# Minibinder mutations against a BrnT family toxin

The target is a BrnT family toxin from Alphaproteobacteria.

Target sequence: MEFEWDENKRLANIAKHGIDFRIAITVFLAPAALRRSDRNEERWITIGPVRHRLVAVVWTPRGEAKRIISARPARPDEREDYARHVGGHPVG

Starting binder sequence: MSIEELKRKLRRAIKKNLKAVAAGDYEAAEKYANAVDYYSELLEEKGVSEDTLFKIFVAMAKYFAKYGPSDQ

Predicted structure:
């Protein structure tokens, strides 16, 4: 699986969120929740574990590669999505 | 708080975030990233554009990558 990104965006993401795209792409190596972003282009959000916490990775398809746009801590609603879609059965 | 004071606090938080990440101290990095978000939001409320903030993030990260951890 191939990844690409804008280097300035990678650097800004570290400065802003403390998350390096080079590490954030490990989210794709484990079960994760997936959401479609309805902004200006086909854009997806993958929510899953990176290191020791849940991270939301925003990406768009580019041929066979995923172009990483941003990586940030998962928001509360995204954490709920992860728990529901990856953690198995609902209560009961 | 003035835009210039908020920018100083933002840059300090960014520097601490970058140092924590480089040291592998991800608990500290999370706290400083929260501070970066806080000051970024206050700056946006005062009319500072997302593009301006992006340029600050890039400049700080490039400086850190070139000179490493410093009290700059």
């Amino acid at each position: 699986m191939e990844f690409e990104w804008d280097e300035n965006k990678r650097l800004a993401n570290i400065a802003k969120h403390g998350i390096d795209f080079r590490i954030a792409i490990t989210v794709f190596l484990a079960p994760a929740a997936l959401r479609r972003s309805d902004r200006n282009e086909e854009r997806w959000i993958t929510i899953g574990p990176v290191r020791h916490r849940l991270v939301a990775v925003v990406w768009t398809p580019r041929g066979e590669a995923k172009r990483i746009i941003s990586a940030r801590p998962a928001r509360p609603d995204e954490r709920e999505d992860y728990a529901r879609h990856v953690g198995g059965h609902p209560v009961g | 708080m003035s835009i210039e004071e908020l920018k100083r606090k933002l840059r300090r938080a960014i520097k601490k975030n970058l140092k924590a990440v480089a040291a592998g101290d991800y608990e500290a990095a999370e706290k400083y990233a929260n501070a970066v978000d806080y000051y970024s939001e206050l700056l946006e409320e005062k009319g500072v554009s997302e593009d301006t903030l992006f340029k600050i993030f890039v400049a700080m990260a490039k400086y850190f990558a070139k000179y490493g951890p410093s009290d700059q």

All structures and binding effects described here are predicted by computation, and none is measured.

## Round 1: I14M

What happens when the binder's I14, in helix 1, becomes methionine?

Result: Predicted affinity falls relative to the start, which remains the working design. The isoleucine rests against target A15, whereas the mutant has no reliably modelled position on the target. Both side chains are hydrophobic, so the stiffer, branched one may simply fit this small surface better.

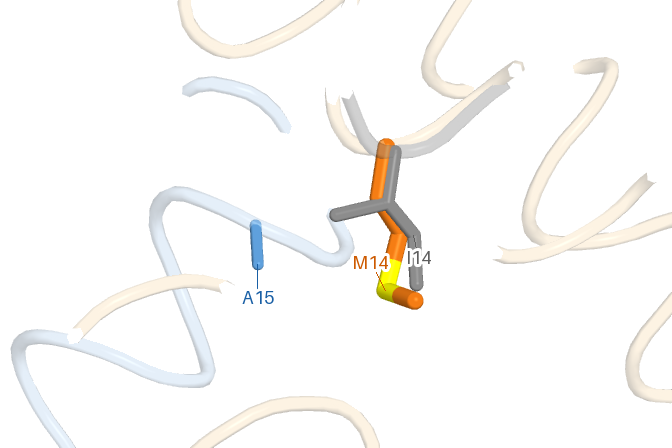
I14M beside target A15, with the old side chain in gray, the new one in orange and the target in blue. The close-ups each come from a single predicted structure, whose polar contacts are dashed; only those that persist from model to model count as bonds in the text.

## Round 2: A33Y/F57Y

How does the binder fare with tyrosines at position 33 in helix 2 and position 57 in helix 3?

Result: The pair is predicted to diminish binding sharply and is dropped. Beforehand, A33 lies against target H17, and F57 covers target A12, A15 and K16. Afterwards, the complex is too uncertain to read. A ring replacing a methyl group could crowd H17, but this round cannot separate the two mutations.

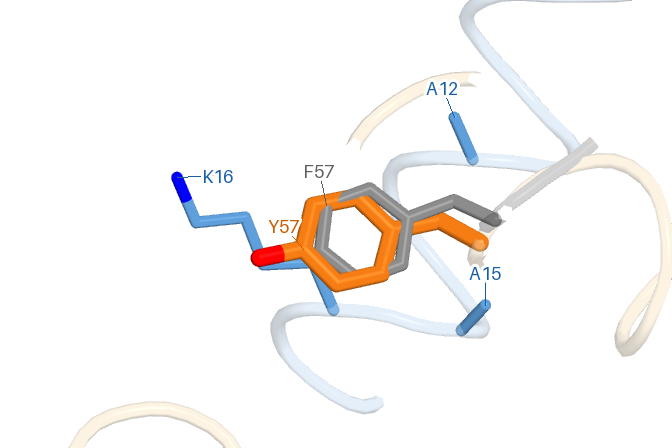
F57Y with target A12, A15 and K16.

## Round 3: A33G

What if the binder's A33 is trimmed to glycine?

Result: This is expected to be a weaker binder, so alanine stays. Glycine lacks the methyl group that meets target H17, and it tends to loosen helices. Either effect could contribute, although no dependable model of the mutant complex is available to check.

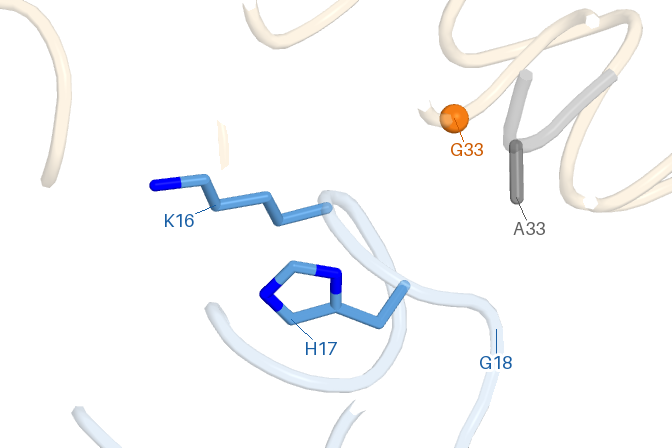
A33G with target K16, H17 and G18.

## Round 4: N17Y

What does tyrosine do in place of N17 in the binder's first helix?

Result: Predicted affinity falls steeply, and the working design is unchanged. N17 hydrogen-bonds to the backbone of target I14 and A15. The mutant cannot be placed with confidence, but a long aromatic side chain is unlikely to reproduce the bonds made by a short amide.

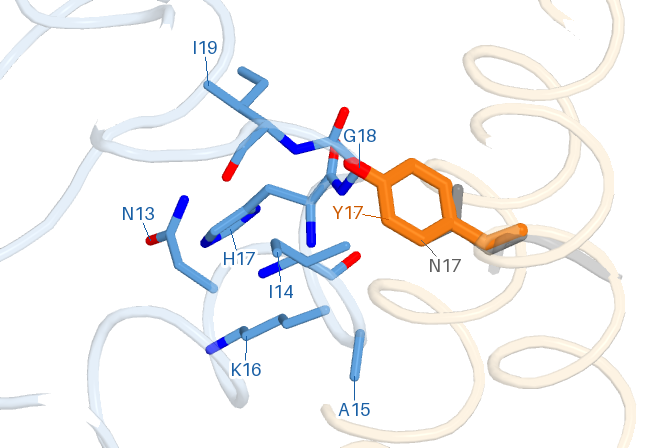
N17Y laid onto the earlier design's pose, with target N13, I14, A15, K16, H17, G18 and I19.

## Round 5: E30D/F57V

What follows from shortening two binder side chains, E30 in helix 2 and F57 in helix 3?

Result: The variant is expected to be a much weaker binder and is set aside. E30 originally leans on target R53, and F57 on target A12, A15 and K16. The new contacts are unresolved. Aspartate keeps the charge with less reach, and valine offers far less surface than a ring, so either or both may be responsible.

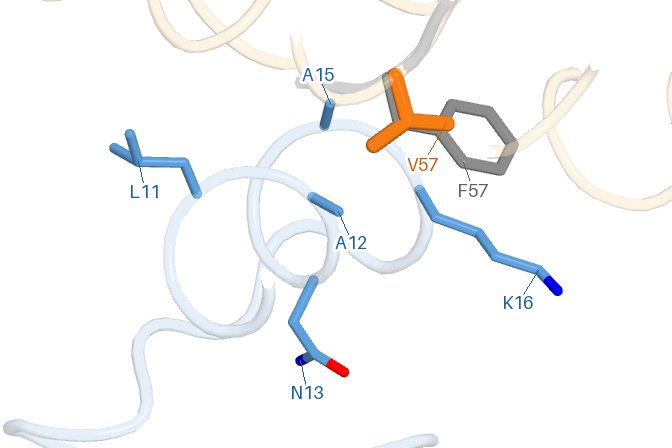
F57V overlaid on the earlier design's pose, with target L11, A12, N13, A15 and K16.

## Round 6: V58T

How does threonine compare with valine at position 58 in the binder's third helix?

Result: It is predicted to diminish binding greatly, and valine is retained. V58 sits against target N8, while the mutant finds no clear binding arrangement. Threonine has nearly the same shape but trades a methyl for a hydroxyl, which suggests that nonpolar character matters here.

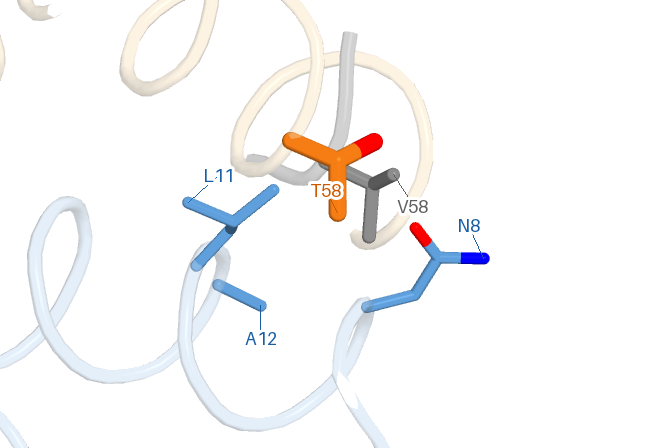
V58T with target N8, L11 and A12.

## Round 7: D37E/V58R

What if the binder's D37, in helix 2, becomes glutamate while V58 becomes arginine?

Result: Predicted affinity falls a long way, and neither mutation is kept. D37 only grazes target K16 and H17, whereas V58 is in firm contact with target N8. A long, charged residue at 58 is a plausible culprit, but the mutations come together and yield no trustworthy complex.

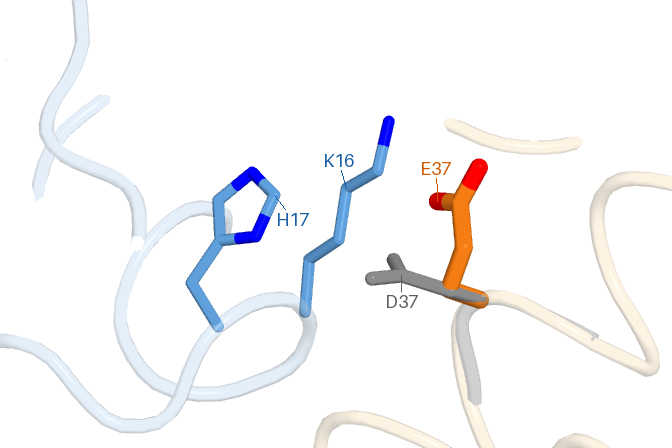
D37E superimposed on the earlier design's pose, with target K16 and H17.

## Round 8: V58L

What does leucine do at binder position 58?

Result: It is predicted to boost binding, and V58L enters the working design. Leucine keeps the contact with target N8 and also reaches target L11. Elsewhere, the binder's K62 loses its hydrogen bond to N8. The added hydrophobic packing appears to outweigh that loss.

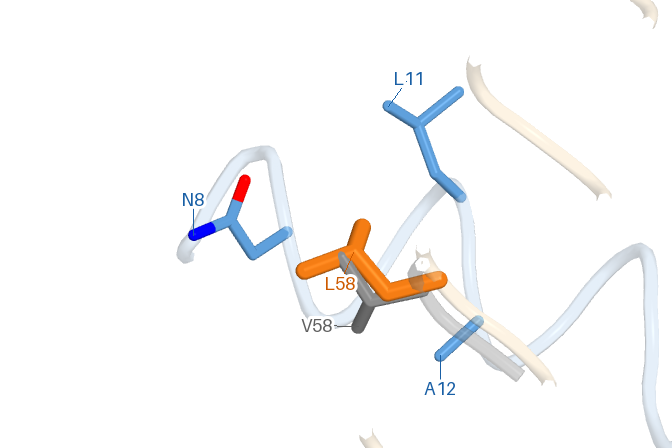
V58L with target N8, L11 and A12.

## Round 9: A33S/L58D

How does the working design respond to serine at 33 and aspartate at 58?

Result: A far weaker binder is expected, so A33 and L58 remain. Their contacts, with target H17 and with target N8 and L11 respectively, cannot be followed in the poorly defined mutant complex. Both mutations add polarity, and a charge beside L11 could be especially costly, though neither effect is isolated.

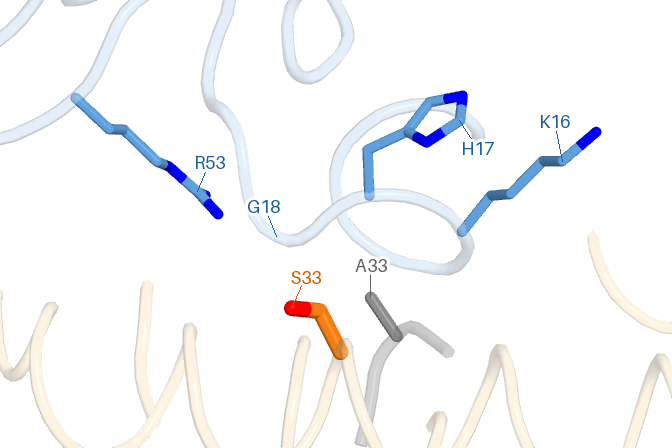
A33S with target K16, H17, G18 and R53.

## Round 10: F57Y

What happens when the binder's F57 becomes tyrosine as a single mutation?

Result: Predicted affinity rises, and F57Y joins V58L in the working design. The ring still lies against target A12 and K16 but no longer against A15, so the contacts do not explain the gain. The result points toward A33Y as the problem in round 2, although position 58 also differs between the two rounds.

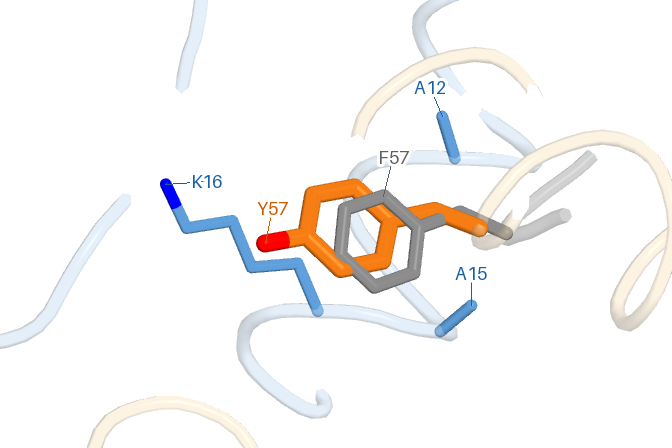
F57Y alongside target A12, A15 and K16.

## Round 11: Y26F

What is the effect of removing the hydroxyl from Y26 in the binder's second helix?

Result: Predicted affinity is essentially unchanged, and the working design keeps tyrosine. Both rings rest on target R51. The hydrogen bond that Y26 makes to R51 in the starting model is already absent from this working design, which may be why the hydroxyl matters so little.

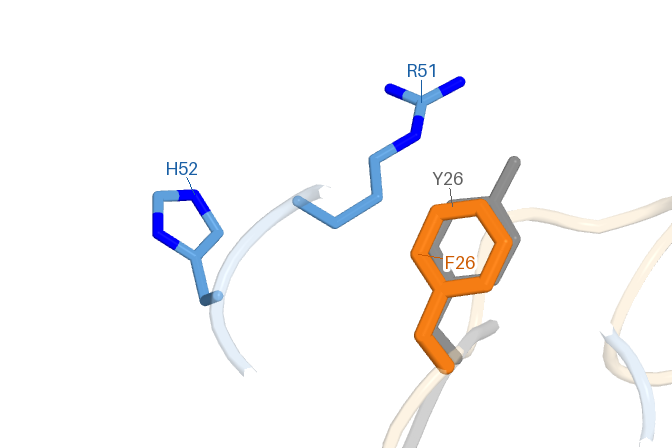
Y26F with target R51 and H52.

## Round 12: L58T

How does threonine fare at binder position 58 when it replaces leucine?

Result: It is predicted to diminish binding severely, and leucine stays. L58 spans target N8 and L11, while the mutant has no convincing docked arrangement. Together with round 6, this suggests that threonine is too polar here, as well as too short to match leucine's reach.

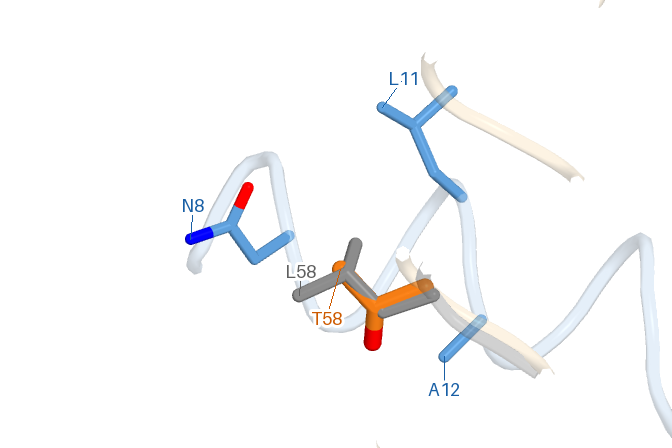
L58T with target N8, L11 and A12.

## Round 13: N17F

What if the binder's N17 becomes phenylalanine?

Result: Predicted affinity falls sharply, and the mutation is discarded. Where the mutant sits is uncertain, but a phenyl ring cannot supply asparagine's hydrogen bonds to the backbone of target I14 and A15. Lost bonds and added bulk could account for both this result and that of N17Y.

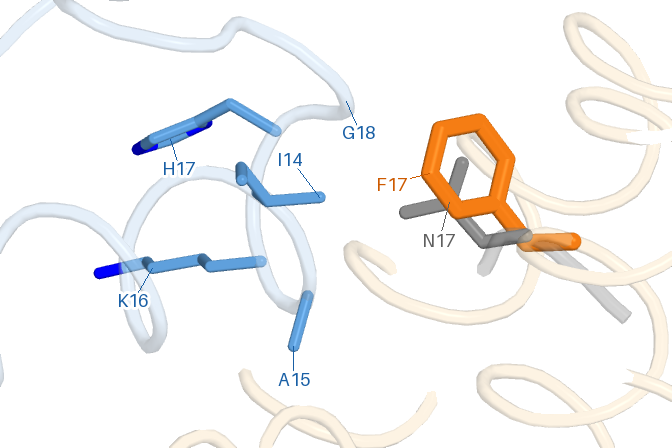
N17F with target I14, A15, K16, H17 and G18.

## Round 14: V21F/Y26Q

What comes of placing phenylalanine at binder position 21 in helix 1 and glutamine at 26 in helix 2?

Result: Predicted binding stays about level, and the pair is not adopted. V21 contacts target G18, whereas F21 also reaches target I14 and D20. Meanwhile, Q26 gives up tyrosine's packing against target R51 and only brushes H52 and R53. A gain may offset a loss, or both mutations may matter little.

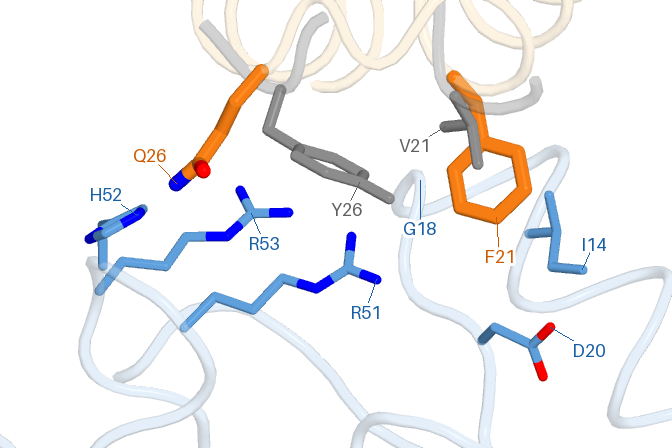
V21F/Y26Q with target I14, G18, D20, R51, H52 and R53.

## Round 15: A29S/D37E

What do serine at 29 and glutamate at 37 do together in the binder's second helix?

Result: The variant is expected to be a stronger binder, and both mutations pass into the working design. A29 has no consistent target contact, and S29 only skims target H17 and G18. D37 lightly touches target K16 and H17, while E37 makes no lasting contact. Such marginal changes do not explain the improvement, and neither mutation can be credited alone.

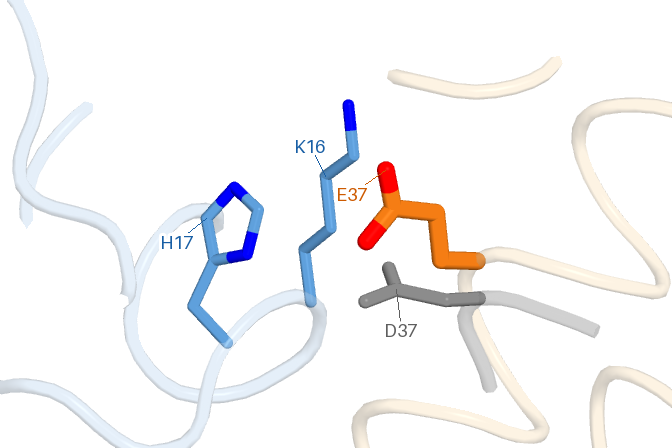
D37E with target K16 and H17.

## Round 16: Y57M

How does methionine compare with tyrosine at binder position 57?

Result: Predicted affinity holds roughly steady, so Y57 remains. Methionine preserves the contacts with target A12 and K16 and adds A15. An aromatic ring therefore seems unnecessary, provided the side chain offers enough nonpolar surface to lie along this target helix.

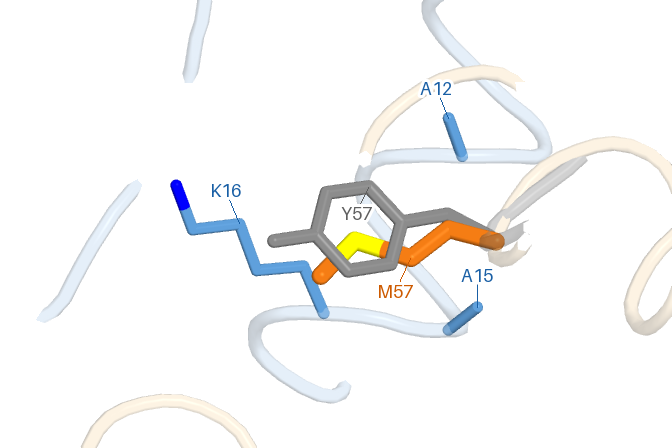
Y57M with target A12, A15 and K16.

## Round 17: N17F

What does phenylalanine do at binder position 17 with A29S/D37E in place?

Result: It is again predicted to diminish binding greatly, and asparagine is kept. The ring cannot replace the hydrogen bonds to the backbone of target I14 and A15, and no well-defined complex emerges. The helix 2 mutations apparently do not relieve the dependence on N17.

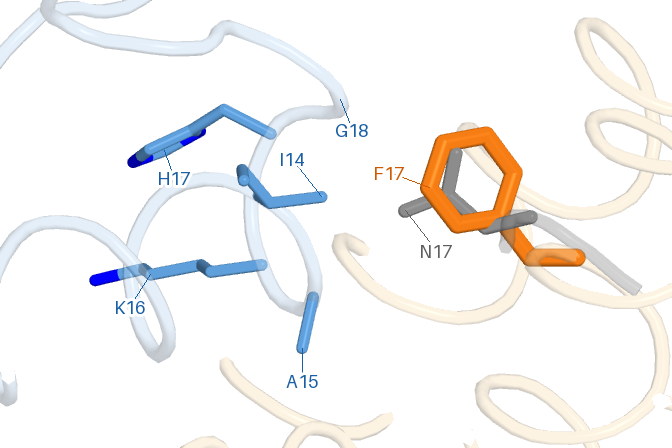
N17F alongside target I14, A15, K16, H17 and G18.

## The resulting design: A29S/D37E/F57Y/V58L

The best design overall carries these four mutations. Its interface is modelled with confidence, and it is expected to be a much stronger binder than the start.

Its sequence: MSIEELKRKLRRAIKKNLKAVAAGDYEASEKYANAVEYYSELLEEKGVSEDTLFKIYLAMAKYFAKYGPSDQ

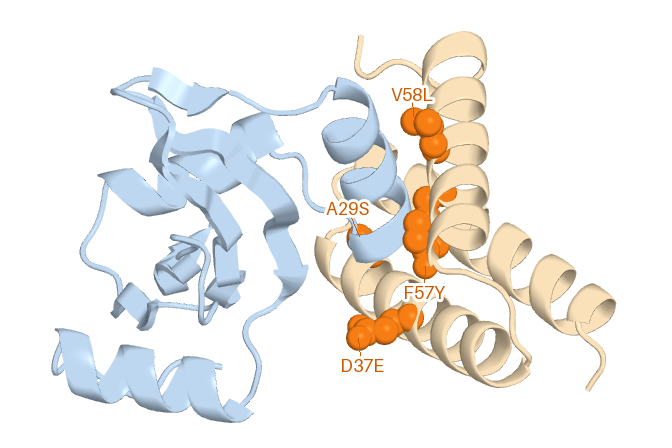
The whole final complex, with the target in pale blue, the binder in pale orange and the side chains that differ from the start as orange spheres.

## What does this target want from a binder?

The predictions favor a largely nonpolar surface against the target helix running from N8 to H17, with a precise polar anchor. In binder helix 1, that anchor is N17, whose small amide bonds to the backbone of target I14 and A15. Around it, the binder's I14, L18 and V21 cover target I14, A15 and G18, and isoleucine is preferred to methionine at binder position 14.

In helix 3, they favor leucine at 58, which reaches target N8 and L11, and a sizeable side chain at 57 across target A12 and K16. There, tyrosine does better than phenylalanine, and methionine about matches tyrosine. The binder's F54, A61 and K62 complete this face, though their contributions are untested.

In helix 2, alanine is favored at 33, facing target H17. In the final model, the binder's V36 meets target K16, its E30 forms a salt bridge with target R53, and its Y26 hydrogen-bonds to target R51, although phenylalanine serves about as well at 26 when tried. A29S/D37E is favored as a pair, for reasons that remain unclear.

The predictions argue against aromatic rings at binder position 17, threonine at 58 and glycine at 33. Charged residues at 58, tyrosine or serine at 33, and E30D/F57V also warrant caution, but that evidence comes only from paired mutations.